Substitutions in a minibinder against a COQ10 START domain protein

The target was Coenzyme Q-binding protein COQ10 START domain-containing protein.

Target sequence: MTKLRLERDLPYQPVQLWEMVGDVERYPEFIPWIKSLRAYNRGQLEDDIVRFDADVAVGFKLLSERFSTRVTRAAAALLVDFDLIRGPFRQLKGRWTFTPSPTGTTVAFDLDIDINNPLLDAVFKANFNLAVSKLLAIFESRARQLYGARR

Starting minibinder sequence: DDEDEEMFIYLFFVIPAAAAGVRRMRRMLRFLRRERRRSRSRRMRRFLRELERVLEQLIEEAEQ

The two are predicted to dock like this:
């Protein structure tokens, strides 16, 4: 129902960012609100496409939630998909794509979310760019740790 | 910066609470009110109040 997209250039190679973002089992190491992530049901769909499920626990102060998501990593297309299987949202789909740019990589995040409440939908839309920009800052900090200051 | 991350996190938890029912919404509302009273940032207090108003309206509608 609600479809949102944000693009941002980052000074790293597309395959570097694809590998980092797709390595979801490492998220608890550097994303503070992700407390644990356990991958299971790993399978090879095509030579360059891996899919698995992940049970995720998130926490912030007194708040906690758990959900399950299906992750698809496609090496040739340089994308990472997240598709909610079980959790507190009716529908939540995310896709990261990584495209070469003159300064490194254009990172795009596409989100499909079903927010069956007009007031919360408006608040979510108003804060989407800020939220994704913060997540991208976390990923960029991780990239600096993994790959150095630049490509 | 840190505030932007917190705002996103609050929203991530509020959306499903609003879908879960009055008991969950009331618990979230109490939490948000406590967080707003503790905040020294006018920007954060404004954001939290907005989320509170949404939940207050949804609770009122559910109890009619």
């Amino acid at each position: 129902m609600t479809k949102l997209r944000l693009e941002r250039d980052l000074p790293y190679q597309p395959v570097q960012l694809w590998e980092m973002v797709g390595d979801v089992e490492r998220y608890p190491e550097f994303i503070p609100w992700i407390k644990s992530l356990r991958a299971y049901n790993r399978g090879q769909l095509e030579d360059d496409i891996v899919r698995f499920d992940a049970d995720v626990a998130v926490g912030f102060k007194l708040l906690s939630e758990r959900f399950s998501t299906r992750v698809t990593r496609a090496a040739a297309a340089l994308l990472v998909d997240f598709d909610l299987i079980r959790g507190p949202f009716r529908q939540l789909k995310g896709r990261w794509t990584f495209t070469p740019s003159p300064t490194g990589t254009t990172v795009a995040f596409d989100l499909d979310i079903d927010i069956n409440n007009p007031l919360l939908d408006a608040v979510f839309k108003a804060n989407f760019n800020l939220a994704v920009s913060k997540l991208l800052a976390i990923f960029e900090s991780r990239a600096r740790q993994l790959y150095g200051a630049r490509r | 910066d840190d505030e932007d991350e917190e705002m996103f996190i609050y929203l991530f938890f509020v959306i499903p609470a609003a879908a879960a029912g009055v008991r969950r919404m009331r618990r979230m509302l109490r939490f948000l009110r406590r967080e707003r009273r503790r905040s020294r940032s006018r920007r954060m207090r404004r954001f939290l109040r907005e989320l509170e108003r949404v939940l207050e309206q949804l609770i009122e509608e559910a109890e009619q």

All structures and binding outcomes described here were estimated by computation, and none was measured.

Round 1. Carrying D to S at position 4 and F to I at position 8, both in helix 1, the binder was predicted to bind more strongly than the starting design. S4 kept the contact with target L130. Where F8 had packed against target A131, I8 also reached F124 and N127, suggesting that a compact, branched side chain suited this helical surface. Both substitutions entered the parent sequence.

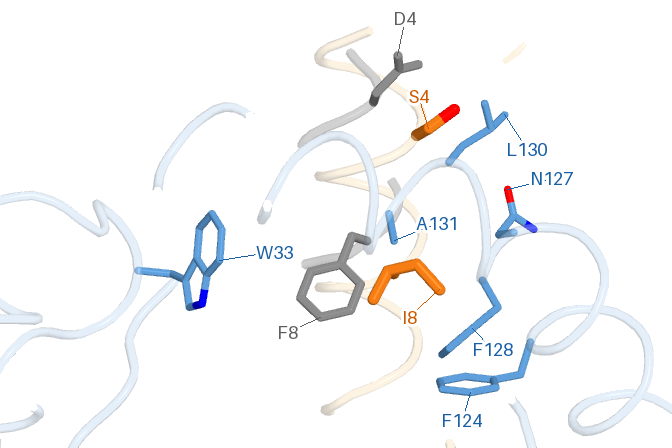
F8I and D4S near target F124, N127, L130 and A131, with old side chains in gray, new ones in orange and target residues in blue. Dashes in these pictures mark polar contacts in a single prediction; the text counts only contacts that most of the models share.

Round 2. Engineered into helix 1, M to F at position 7, Y to M at position 10 and L to N at position 11 loosened predicted binding. The pose shifted, and F7 packed against target W33, A131, K134 and L135. However, M10 lost the tyrosine's contact with target F60, and N11 traded packing on target V123 and F124 for a hydrogen bond to N127. The nonpolar contacts given up may have mattered more than those gained.

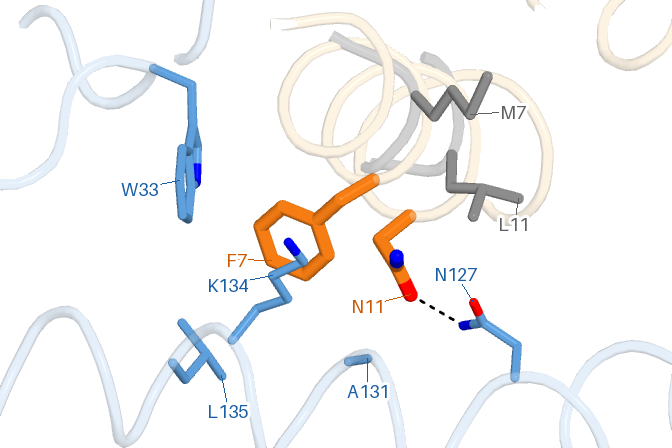
M7F and L11N near target W33, N127 and K134, with the old binder laid onto the new pose.

Round 3. I to D at position 9, Y to E at position 10 and F to L at position 12 appeared to hurt predicted binding severely. No reliable placement of the binder emerged. In the parent sequence, these helix 1 residues had covered target W33, F60, V58, F67 and F89, and two new carboxylates were probably ill suited to so hydrophobic a surface.

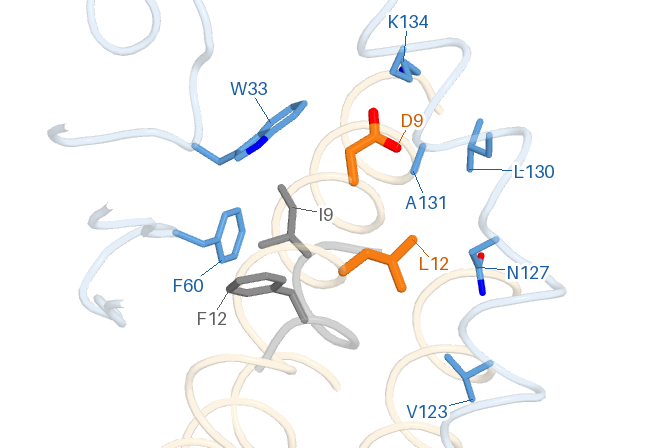
F12L and I9D, shown with target W33, F60, V123 and N127.

Round 4. The mutant with L to F at position 11 and I to K at position 15 in helix 1, and L to P at position 58 in helix 3, was expected to bind far less avidly than the parent sequence. Its pose was again uncertain. I15 had nestled among target F89, I115 and L120, where a charge would be costly to bury. Proline could also have disrupted helix 3, and the phenylalanine could have crowded target V123 and F124.

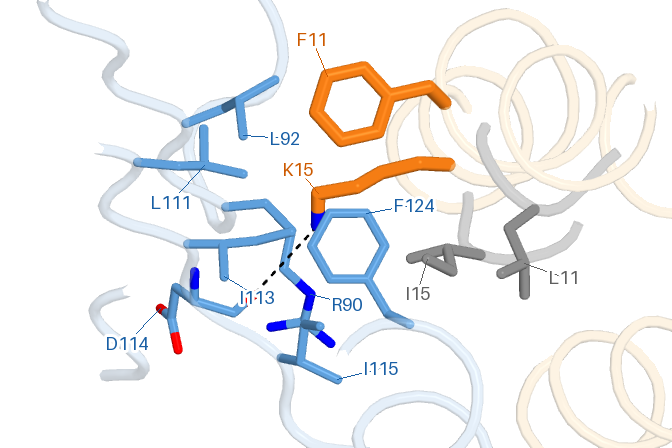
I15K and L11F, shown with target I113, I115 and F124.

Round 5. With D to N at position 1, in the terminal loop, and Q to I at position 57, in helix 3, the modelled interaction was weaker than that of the parent sequence. The binder adopted a different pose. N1 lost a marginal contact with target L130, while I57 packed against target L119, which glutamine had only grazed. These local changes did not explain the decline.

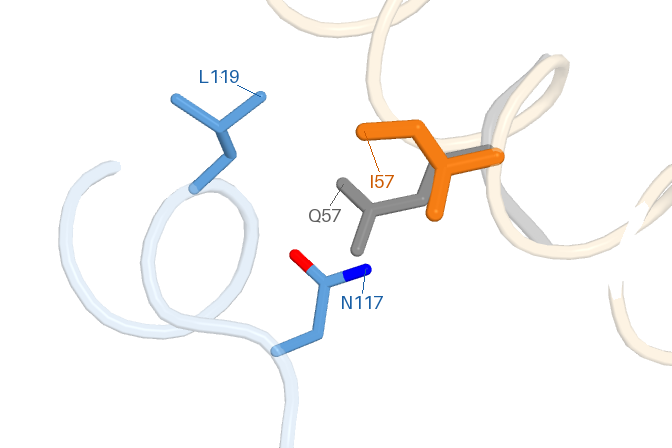
Q57I beside target N117 and L119, with the old binder superimposed on the new pose.

Round 6. Introducing D to E at position 2, F to I at position 12 and F to N at position 47 greatly loosened predicted binding. The pose changed, and I12 lay against target F124 and N127, away from the V58, F67 and F89 patch that F12 had occupied. E2 lost the salt bridge to target K134, and N47, in helix 3, left target V123. Together with round 3, this suggested a need for an aromatic ring at position 12, although neither round isolated it.

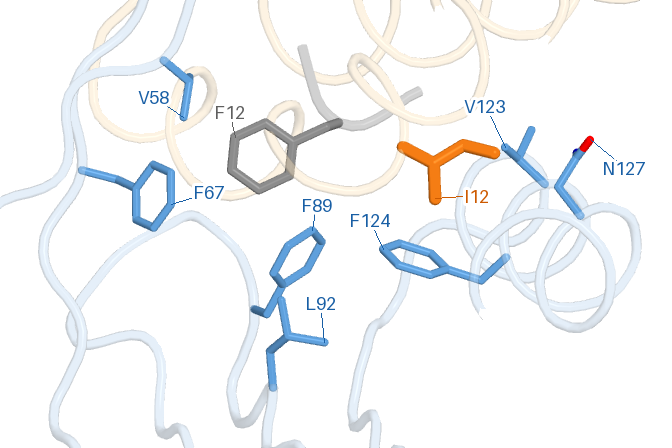
F12I, shown with target V58, F67, F89, F124 and N127.

Round 7. E to G at position 6, M to E at position 7 and F to L at position 13 seemed, in the model, to hurt binding. E7 formed a salt bridge with target K134, but binder D2 lost its own. G6 gave up target F60, and L13 retained only L63 of the target strand segment L63 to E65. Reduced coverage and a glycine within helix 1 were both plausible costs.

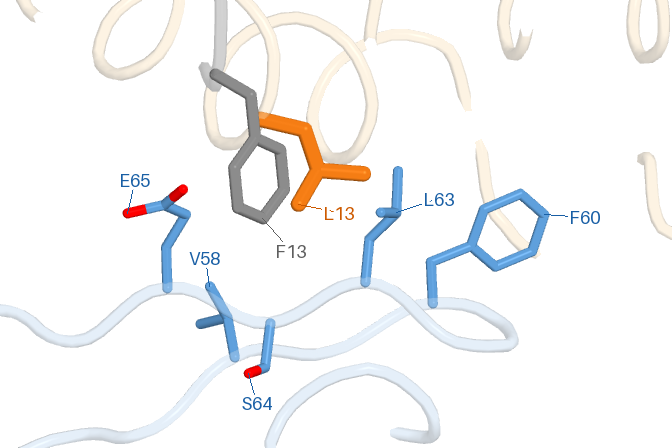
F13L beside target L63, S64 and E65.

Round 8. The mutant with I to L at position 9, V to A at position 14 and F to Y at position 47 was expected to bind about as well as the parent sequence. L9 still packed against target W33 and F60, consistent with a need for nonpolar bulk there. A14 lost target L120 and Y47 lost target V123, so those contacts may have been dispensable. The substitutions were not retained.

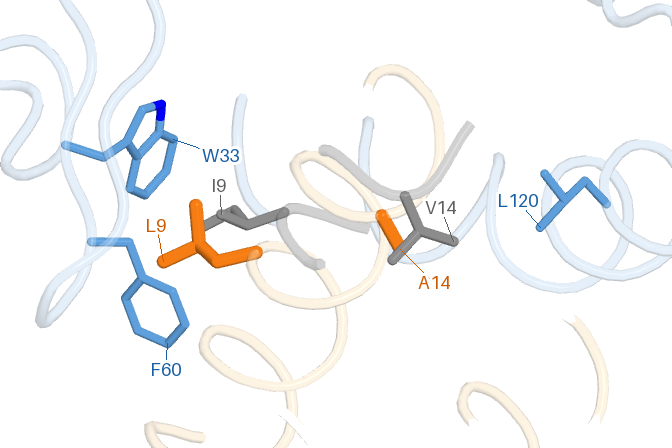
I9L and V14A near target W33, F60 and L120.

Round 9. Carrying S to D at position 4, P to V at position 16 and V to I at position 54, the binder formed a stronger predicted interaction than the parent sequence. The restored D4 touched target K134 as well as L130. V16 packed against target E65 and P88, where proline had met P88 and F89, and may have made helix 1 more regular. In helix 3, I54 brought more bulk to the same target residues, L119 and L120. All three were carried forward.

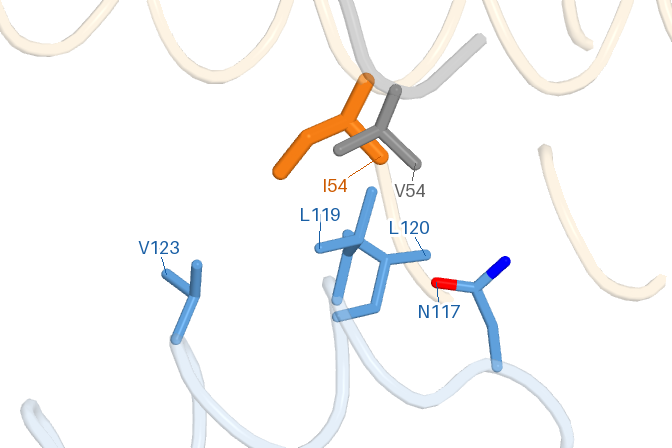
V54I beside target L119, L120 and V123.

Round 10. Engineered into the parent sequence, E to Y at position 35 and I to L at position 54 loosened predicted binding. In helix 2, Y35 replaced a salt bridge to target K61 with packing alone. L54 kept target L119 but exchanged L120 for V123, perhaps because leucine lacks the β-branched shape shared by valine and isoleucine.

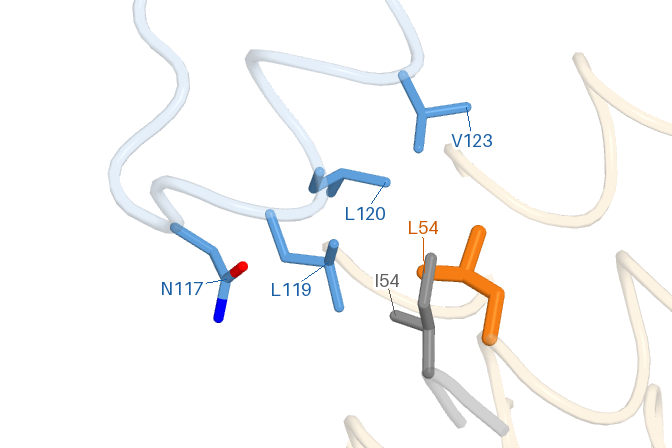
I54L beside target L119, L120 and V123.

Round 11. E to F at position 5, V to E at position 16 and F to D at position 31 appeared to hurt modelled binding badly. F5 packed against target W33 and K134, which glutamate had only brushed. E16, however, left target P88 and placed a negative charge beside target E65, a likely repulsion. In helix 2, D31 kept target L63 but lost the ring's contact with K61.

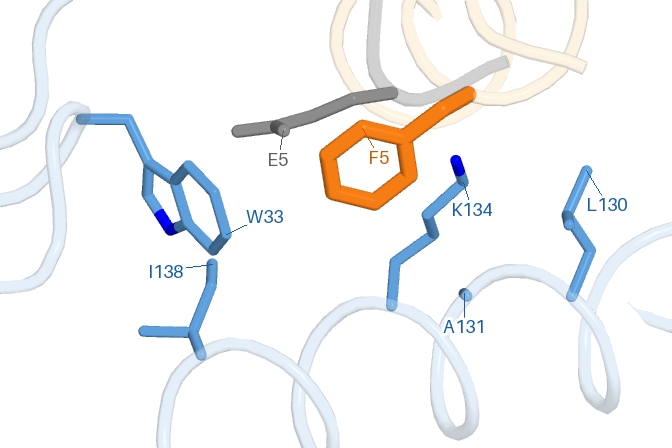
E5F near target W33, K134 and I138.

Round 12. The mutant with D to S at position 1, D to Y at position 4 and A to S at position 19 was expected to bind much as the parent sequence did. S1 and Y4 both lost target K134, although Y4 kept L130. In helix 1, S19 replaced packing on target P88 with a hydrogen bond to its backbone. The amino-terminal end thus seemed tolerant, and the parent sequence was kept.

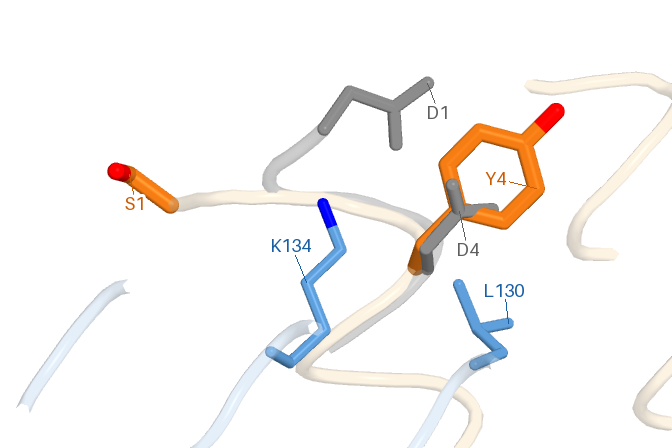
D4Y and D1S near target L130 and K134.

Round 13. With D to N at position 1, E to M at position 35 and E to K at position 50, the predicted interaction roughly matched that of the parent sequence. N1 preserved a backbone hydrogen bond with target K134, and position 50, in helix 3, still only skimmed target V123. M35 packed against target K61 without a salt bridge, suggesting that the loss of that bridge alone did not explain round 10. None was retained.

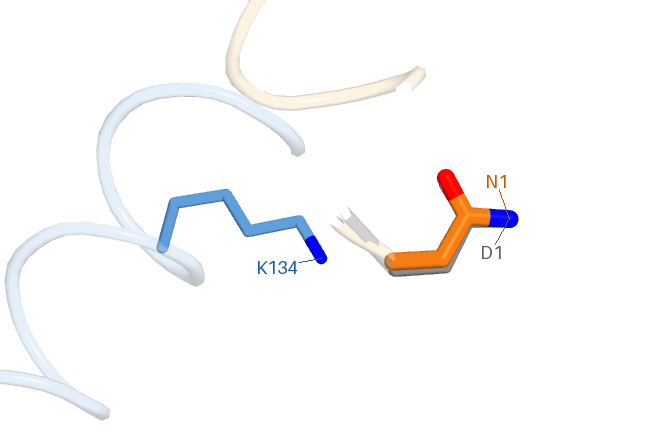
D1N beside target K134.

Round 14. Introducing A to R at position 20, L to S at position 58 and E to K at position 61 tightened predicted binding. From helix 1, where alanine had made no lasting contact, R20 formed a salt bridge with target E65 and packed against P88. S58 replaced packing on target N117 with a hydrogen bond, a natural match for an amide. Binder position 61, in helix 3, stayed off the target. All three joined the parent sequence.

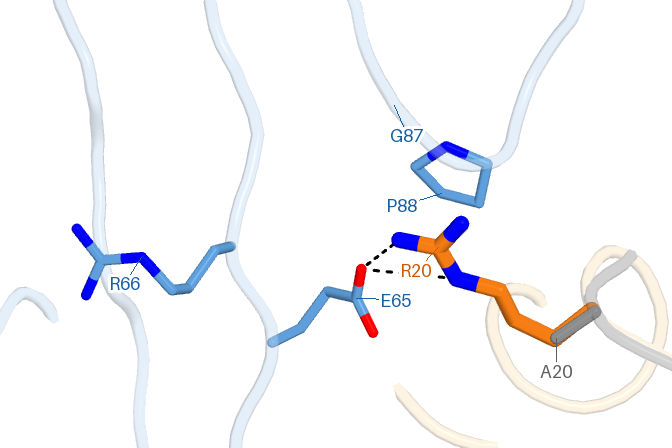
A20R near target E65, R66 and P88.

Round 15. E to W at position 6, Y to W at position 10 and S to L at position 58 seemed to hurt predicted binding. Both tryptophans packed against target F60 and K61, and W10 also reached L63. Yet the hydrogen bonds from Y10 to target K61 and from S58 to target N117 disappeared, and the added bulk apparently did not compensate.

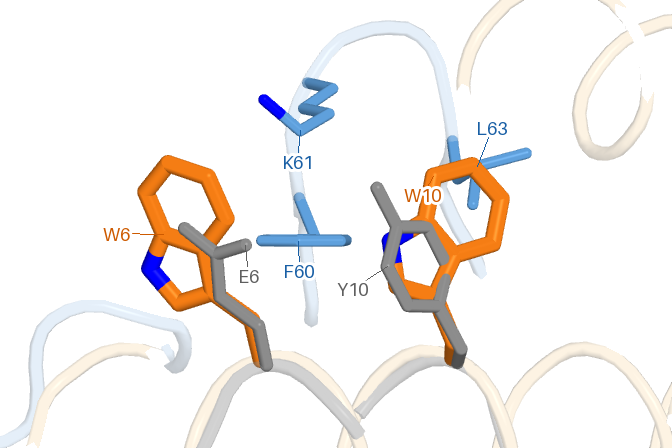
Y10W and E6W near target F60, K61 and L63.

Round 16. The mutant with I to F at position 8, R to L at position 20 and F to L at position 31 was expected to bind less avidly than the parent sequence. F8 kept target A131 and gained F124 but lost N127 and L130. L20 still touched target P88 but could not pair with E65, and L31 lost target K61. Any of these losses could have contributed.

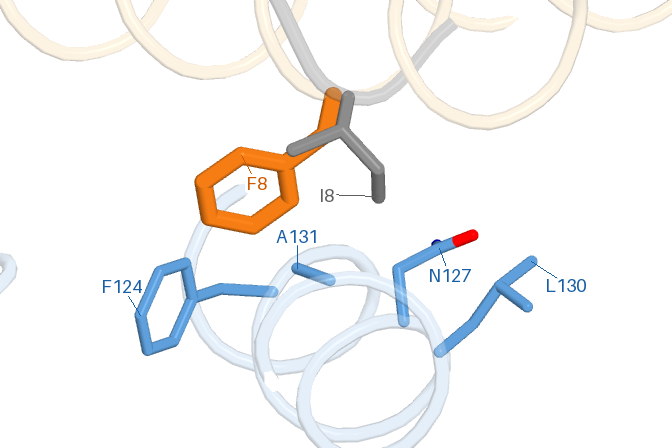
I8F near target F124, N127, L130 and A131.

The best design was that of round 14, predicted to bind far better than the starting design, with a confidently modelled interface. Its net substitutions were F8I, P16V, A20R, V54I, L58S and E61K.

Final sequence: DDEDEEMIIYLFFVIVAAARGVRRMRRMLRFLRRERRRSRSRRMRRFLRELERILEQSIEKAEQ

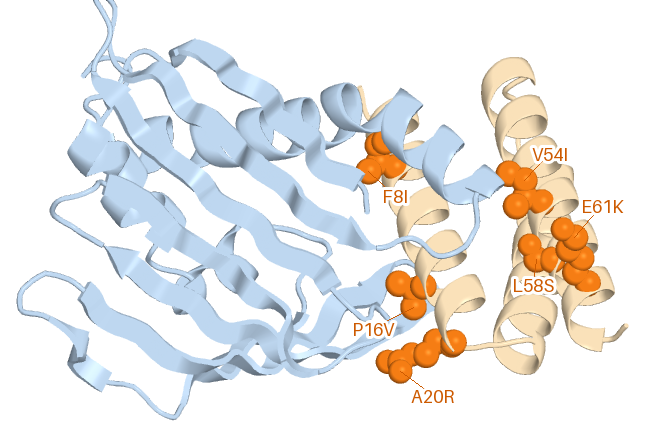
The final complex, with the target in pale blue, the binder in pale orange and side chains that differ from the start as orange spheres.

Because substitutions were made in groups, preferences at single positions remained inferences. The predictions favored a largely hydrophobic helix 1, with isoleucine at position 8 against target N127, L130 and A131, isoleucine or leucine at 9 against W33 and F60, and leucine at 11 against V123. They also favored tyrosine at 10 beside target F60 and K61, phenylalanines at 12 and 13 near V58, and isoleucine at 15 among F89, I115, L120 and F124. Around this core, they favored valine at 16 against target P88, arginine at 20 paired with E65, phenylalanine at 31 over K61 and L63, a β-branched residue at 54 against L119 and L120, and serine at 58 bonded to N117. Binder positions 1 and 4 appeared tolerant. The predictions disfavored designs with charges in the hydrophobic core, an acidic residue beside target E65, smaller replacements for the core phenylalanines, or glycine or proline within the helices.